The target is the C-terminal domain of Arabidopsis thaliana glutathione S-transferase U17: DPYDRAMARFWAAYIDEKWFVALRGFLKAGGEEEKKAVIAQLEEGNAFLEKAFIDCSKGKPFFNGDNIGYLDIALGCFLAWLRVTELAVSYKILDEAKTPSLSKWAENFCNDPAVKPVMPETAKLAEFAKKIF

We start from this 64-residue minibinder: GKEEKKEAKKMYKMFKKKRREVVKRIENFRERGGGDDSEKIRELIEEIEIYNFFIFSLFKIVFN

Here is the predicted structure of the unmutated complex.
Amino acid sequence: DPYDRAMARFWAAYIDEKWFVALRGFLKAGGEEEKKAVIAQLEEGNAFLEKAFIDCSKGKPFFNGDNIGYLDIALGCFLAWLRVTELAVSYKILDEAKTPSLSKWAENFCNDPAVKPVMPETAKLAEFAKKIF
Amino acid sequence: GKEEKKEAKKMYKMFKKKRREVVKRIENFRERGGGDDSEKIRELIEEIEIYNFFIFSLFKIVFN
């Protein structure tokens, strides 16, 4: 499906270009105005992702529908790192109050039997991140 | 130092490229109807997470 391929390429680029830029800005931000700008960028992107998930999933648990697909893997492999980042910056990047469908998707992805055994545990990543950050 | 940061940037870019290559392989896998293959999904996630680990490990050195 050409539309699905275009969406998959869009989301892979989004992660590599927008999300990492926002993360860098959060860690580098010196004042409240810089943090506000980064927060606004993340919220805009998350709102777009929320709408994209609703449109792609069509009421099913994953971007691909009933089963995990390309877009789910491309975006979902960052979830453990996202959670570690939230702890490091004391800010809820994936907020269920603002993006409830995307938050449910994250839960569904991480708990999927094919995913759960191979995803990094947040507590172990947080310990490692202390050595890096 | 300066040389260590330069080498870290090379590795960072290399691992990002390798991750993008895995993402492209997932796209081809899906086109052939492999979306219900749990073992293949596990292998792809494991490879991506290895690259994510190196990318995040290099992040501070590259951008500090």

The site is largely hydrophobic. It runs from the target's Ile68, Tyr70 and Ile73, past Cys77 and a loop carrying Val118 and Pro120, to Phe20, Leu27 and Trp81. Charged target residues, including Arg9, Asp16 and Arg24, also line it. The binder lays two helices across this surface. All the structures and binding outcomes here come from a prediction model, and none is measured.

## Round 1: Glu49Leu

We begin on the binder's second helix with Glu49Leu, and by the model, binding is about as likely as before. Leucine gives up a hydrogen bond to the target's Trp81 but reaches its Val118 and Met119, perhaps an even trade. The start remains our working design, the one each swap is made on and compared with.

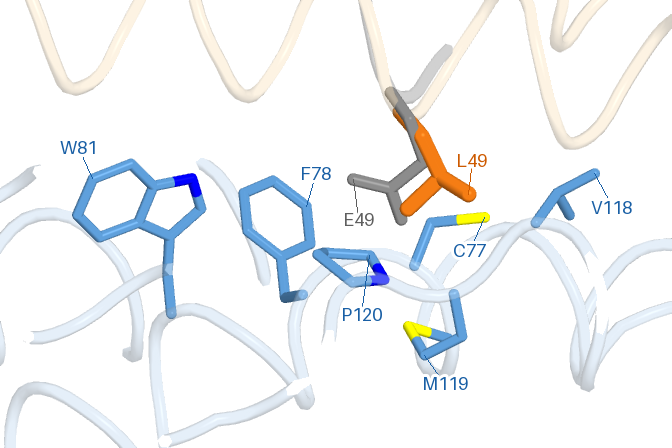
Glu49Leu, with the old side chain gray, the new one orange, and target residues including Cys77, Trp81 and Val118 blue. These views use one predicted model apiece and draw its polar contacts as dashes; the text goes by what most predictions agree on, which may be fewer bonds.

## Round 2: Phe53Ile/Phe56Ile

Phe53Ile/Phe56Ile makes binding less likely, by the model. These second-helix rings had covered the target's Phe20, Leu23, Phe78, Trp81 and Phe128, and now the binder cannot be placed reliably. That aromatic patch may need large partners, though we cannot separate the two swaps.

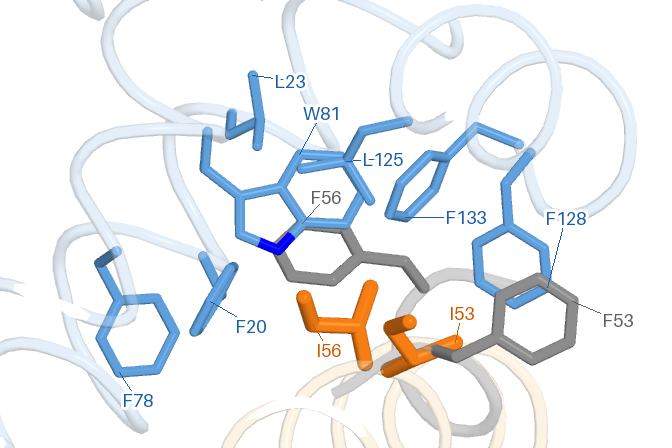
Phe53Ile/Phe56Ile beside the target's Phe20, Phe78, Trp81 and Phe128.

## Round 3: Arg19Lys

With Arg19Lys, on the first helix, the model finds the design less likely to bind. Arginine forms a salt bridge with the target's Asp16 and leans on its Phe78. Lysine keeps the charge, yet the binder's position becomes uncertain, suggesting that arginine's reach or flat guanidinium group matters.

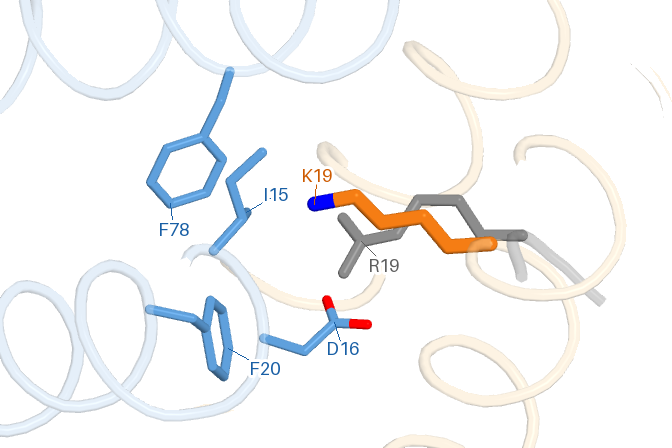
Arg19Lys near the target's Asp16, Phe20 and Phe78.

## Round 4: Lys16Met/Ile26Val

Lys16Met/Ile26Val, also on the first helix, is far more likely to bind, by the model, and becomes the working design. Where lysine lay against the target's Asp16, methionine meets its Phe20. Valine keeps the target's Tyr70 and Ile73 and adds Gly69. A flexible, nonpolar chain suits an aromatic ring, but either swap could be responsible.

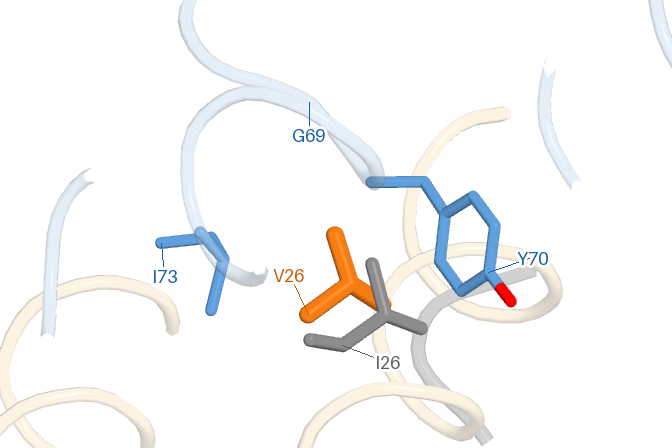
Ile26Val against the target's Gly69, Tyr70 and Ile73.

## Round 5: Glu49Leu

On this new background, Glu49Leu leaves the modelled chance of binding about level. The side chain exchanges the target's Pro120 for Cys77, Val118 and Met119, while the binder's Ile45 loses the target's Val115 and Val118. The changes may cancel, and glutamate stays.

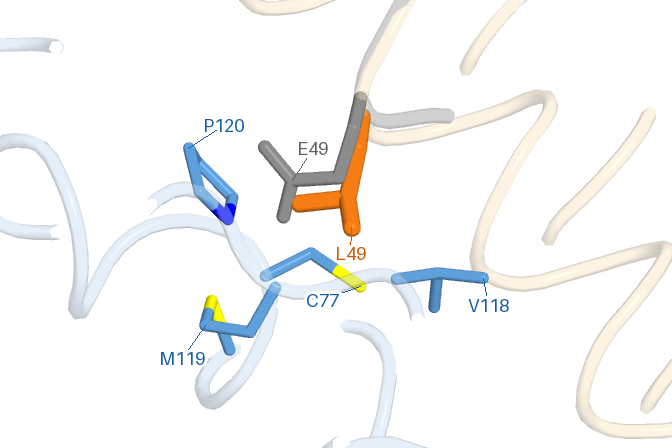
Glu49Leu among the target's Cys77, Val118, Met119 and Pro120.

## Round 6: Phe59Arg

The model rates Phe59Arg, late in the second helix, far less likely to bind. Arginine still touches the target's Arg24 and Leu27 but loses Phe133. A positive charge beside another arginine and a leucine is plausibly costly.

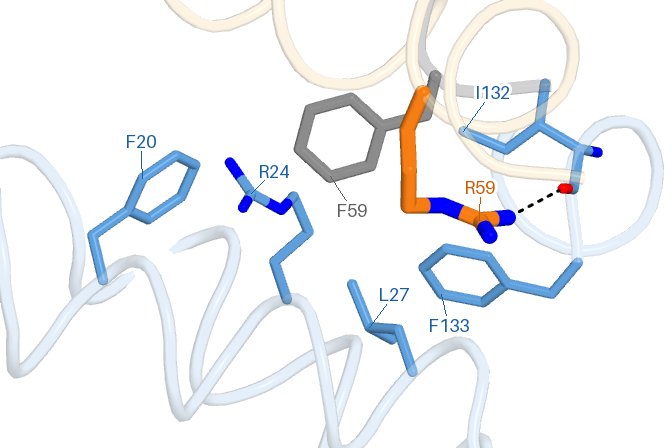
Phe59Arg with the target's Arg24, Leu27 and Phe133.

## Round 7: Ile55Lys

One helical turn back, Ile55Lys sharply lowers the predicted likelihood of binding. Isoleucine only grazes the target's Phe20, and lysine makes fuller contact, so the contacts alone don't explain this. Partly burying a charge may be the penalty.

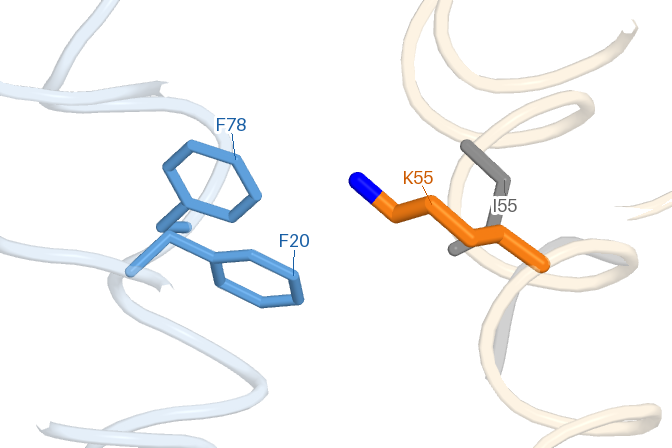
Ile55Lys beside the target's Phe20 and Phe78.

## Round 8: Met16Leu/Glu49Trp

Met16Leu/Glu49Trp alters both helices, and binding becomes far less likely, by the model. Methionine had touched the target's Phe20 and glutamate its Pro120; now no dependable arrangement emerges. Tryptophan might crowd the loop, or branched leucine might fit the ring poorly. We cannot tell which.

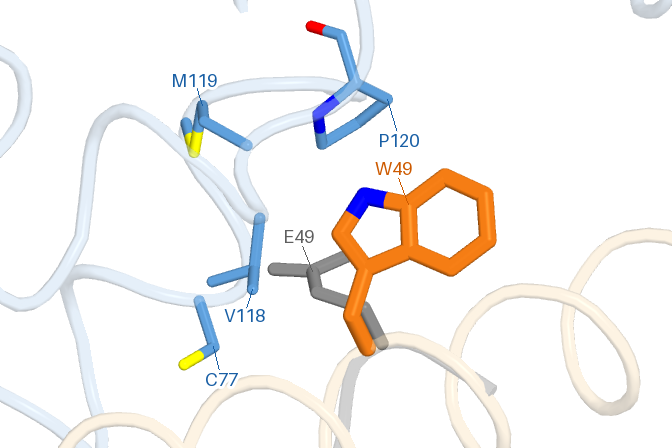
Glu49Trp near the target's Cys77, Val118, Met119 and Pro120.

## Round 9: Arg19Ser

Next comes Arg19Ser, which the model judges far less likely to bind. Serine is probably too short to span the target's Asp16 and Phe78 as arginine does. As with lysine, the model cannot settle where the binder sits.

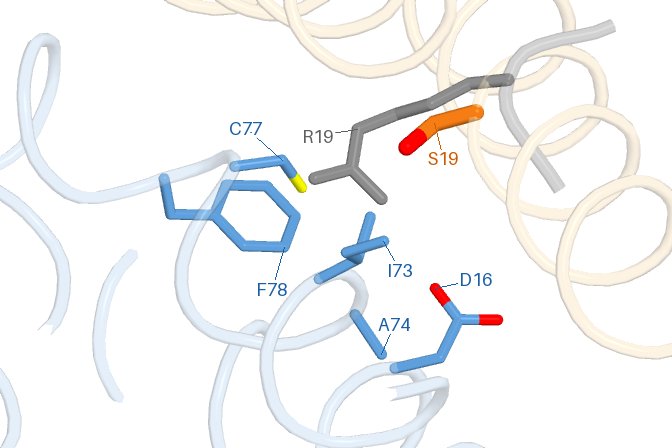
Arg19Ser with the target's Asp16, Cys77 and Phe78.

## Round 10: Tyr12Arg/Arg20Glu

The first-helix pair Tyr12Arg/Arg20Glu is less likely to bind, by the model. Position 12 trades a hydrogen bond to the target's Arg24 for a salt bridge to Asp16, while position 20 leaves that aspartate and just brushes the target's Arg9. The binder's Met16 also comes off the target's Phe20, which may outweigh the new bridge.

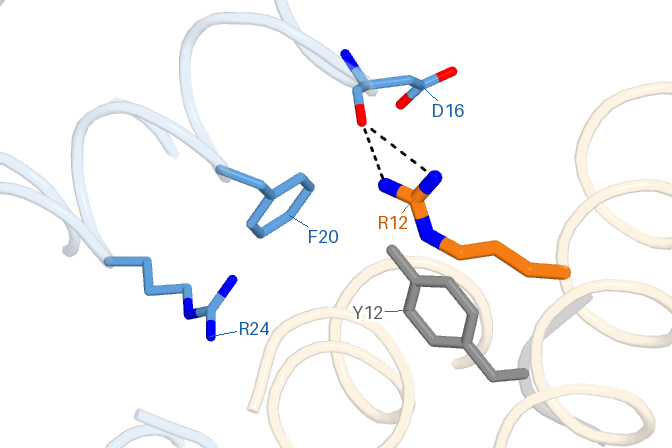
Tyr12Arg among the target's Asp16, Phe20 and Arg24.

## Round 11: Arg30Phe

Arg30Phe, toward the end of the first helix, makes binding more likely in the model and joins the working design. Arginine had only skimmed the target's Asn64, Ile68 and Gly69. Phenylalanine settles against its Ile68, Gly69, Tyr70 and Ile73. Covering this nonpolar patch probably explains the gain, even though the binder's Arg19 loses its salt bridge.

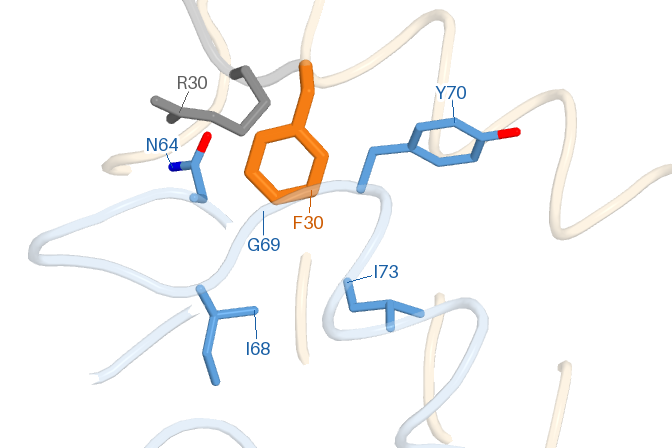
Arg30Phe beside the target's Ile68, Gly69, Tyr70 and Ile73.

## Round 12: Phe30Tyr

Phe30Tyr is about equally likely to bind, by the model. The ring keeps the same neighbours and adds a hydrogen bond to the backbone of the target's Ile68, while the binder's Lys60 loses one to the target's Phe133. The ring itself seems to be what counts, and we keep phenylalanine.

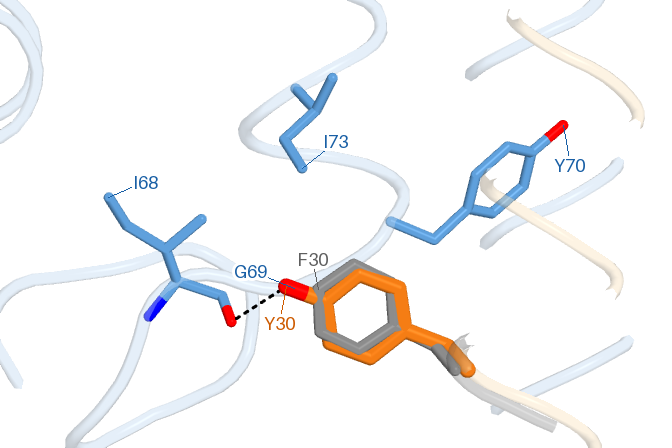
Phe30Tyr against the target's Ile68, Gly69, Tyr70 and Ile73.

## Round 13: Arg42Lys

Early in the second helix, Arg42Lys makes no real difference to the predicted chance of binding. Both residues touch the target's Ala114, and lysine adds Val118. Either long, positive side chain appears to serve, and arginine stays.

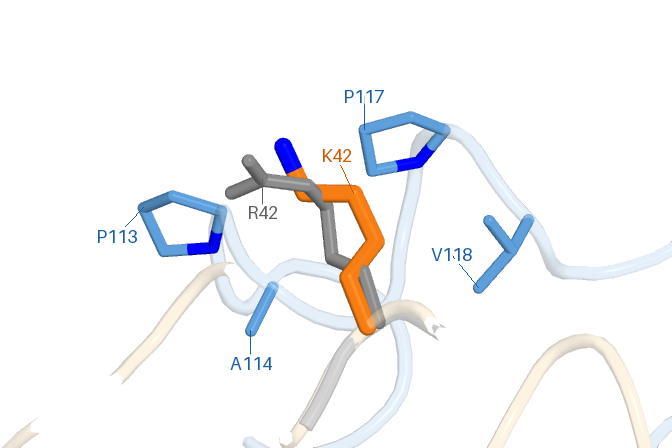
Arg42Lys near the target's Ala114 and Val118.

## Round 14: Ile48Lys

With Ile48Lys, the design is far less likely to bind, by the model. Lysine keeps isoleucine's contact with the target's Cys77 and adds a hydrogen bond to the backbone of its Ile73, but the binder's Ile45 loses that cysteine. The bond probably cannot repay the cost of burying a charge mid-interface.

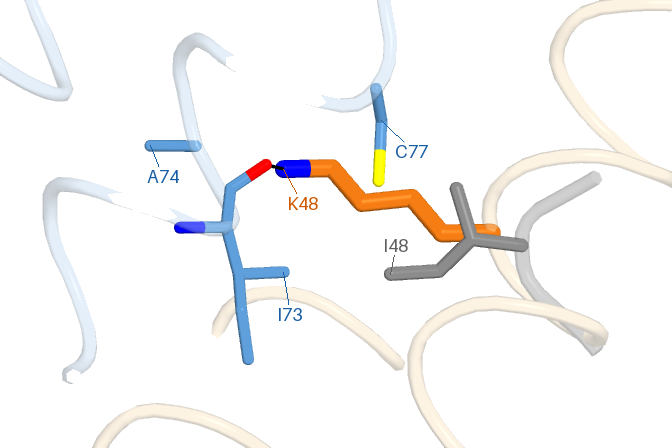
Ile48Lys with the target's Ile73, Ala74 and Cys77.

## Round 15: Phe59Ile

The model finds Phe59Ile more likely to bind, so we carry it forward. Isoleucine touches the target's Arg24 and Leu27, just as phenylalanine did. Elsewhere, the binder's Phe56 gains the target's Leu23 and Phe78, and the binder's Arg19 regains its salt bridge. A smaller side chain that stays nonpolar, unlike the earlier arginine, may let the helices seat better.

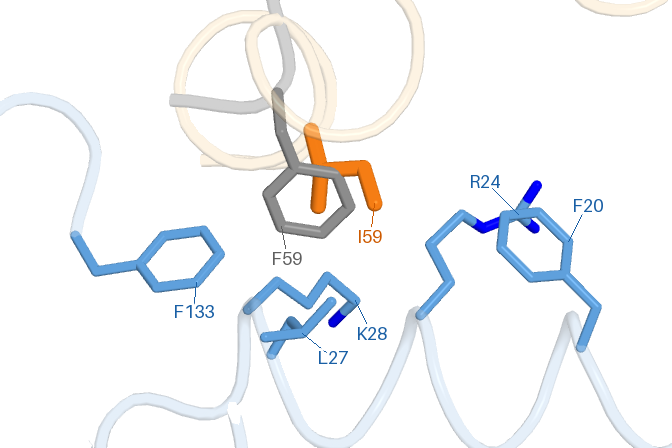
Phe59Ile beside the target's Arg24, Leu27 and Phe133.

## Round 16: Val23Leu

Val23Leu, on the first helix, leaves binding about as likely as before, by the model. Valine lightly touches the target's Tyr70 and Ala74, and leucine rests more fully on that alanine. The extra bulk seems merely tolerated, and valine stays.

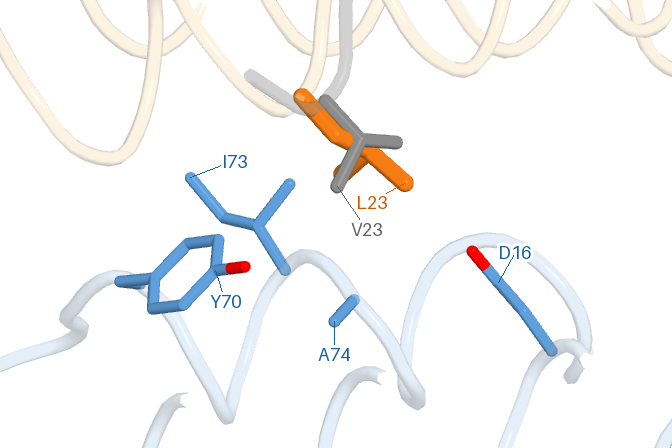
Val23Leu near the target's Tyr70, Ile73 and Ala74.

## What this target wants

The best design overall carries Lys16Met/Ile26Val/Arg30Phe/Phe59Ile and, by the model, is far more likely to bind than the start. Here is its sequence: GKEEKKEAKKMYKMFMKKRREVVKRVENFFERGGGDDSEKIRELIEEIEIYNFFIFSLIKIVFN

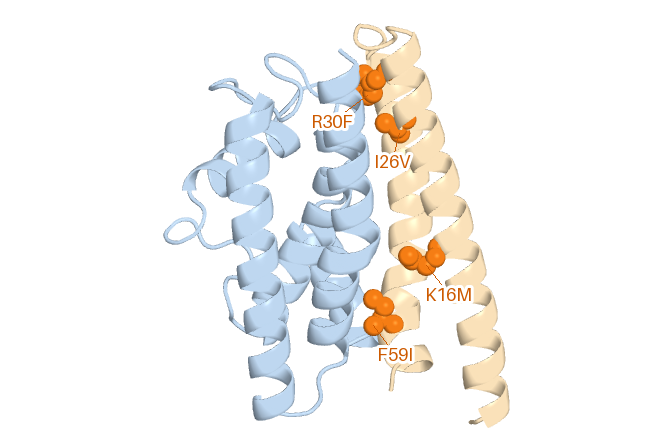
The whole final complex, with the target pale blue, the binder pale orange, and side chains that differ from the start as orange spheres.

On the binder's first helix, the predictions favor arginine at 19, facing the target's Asp16 and Phe78, and an aromatic ring at 30, over the target's Ile68 to Ile73 patch. They favor methionine at 16 and valine at 26 as a pair.

On the second helix, they favor a nonpolar face: isoleucine at 48 and 55, phenylalanine at 53 and 56 taken together, and isoleucine over phenylalanine at 59. Binder positions 23, 42 and 49 accept the single swaps tried without benefit.

The predictions argue against replacing the binder's Arg19 with lysine or serine, against shrinking both rings at 53 and 56, and strongly against a positive charge at 48, 55 or 59, even where it adds a contact.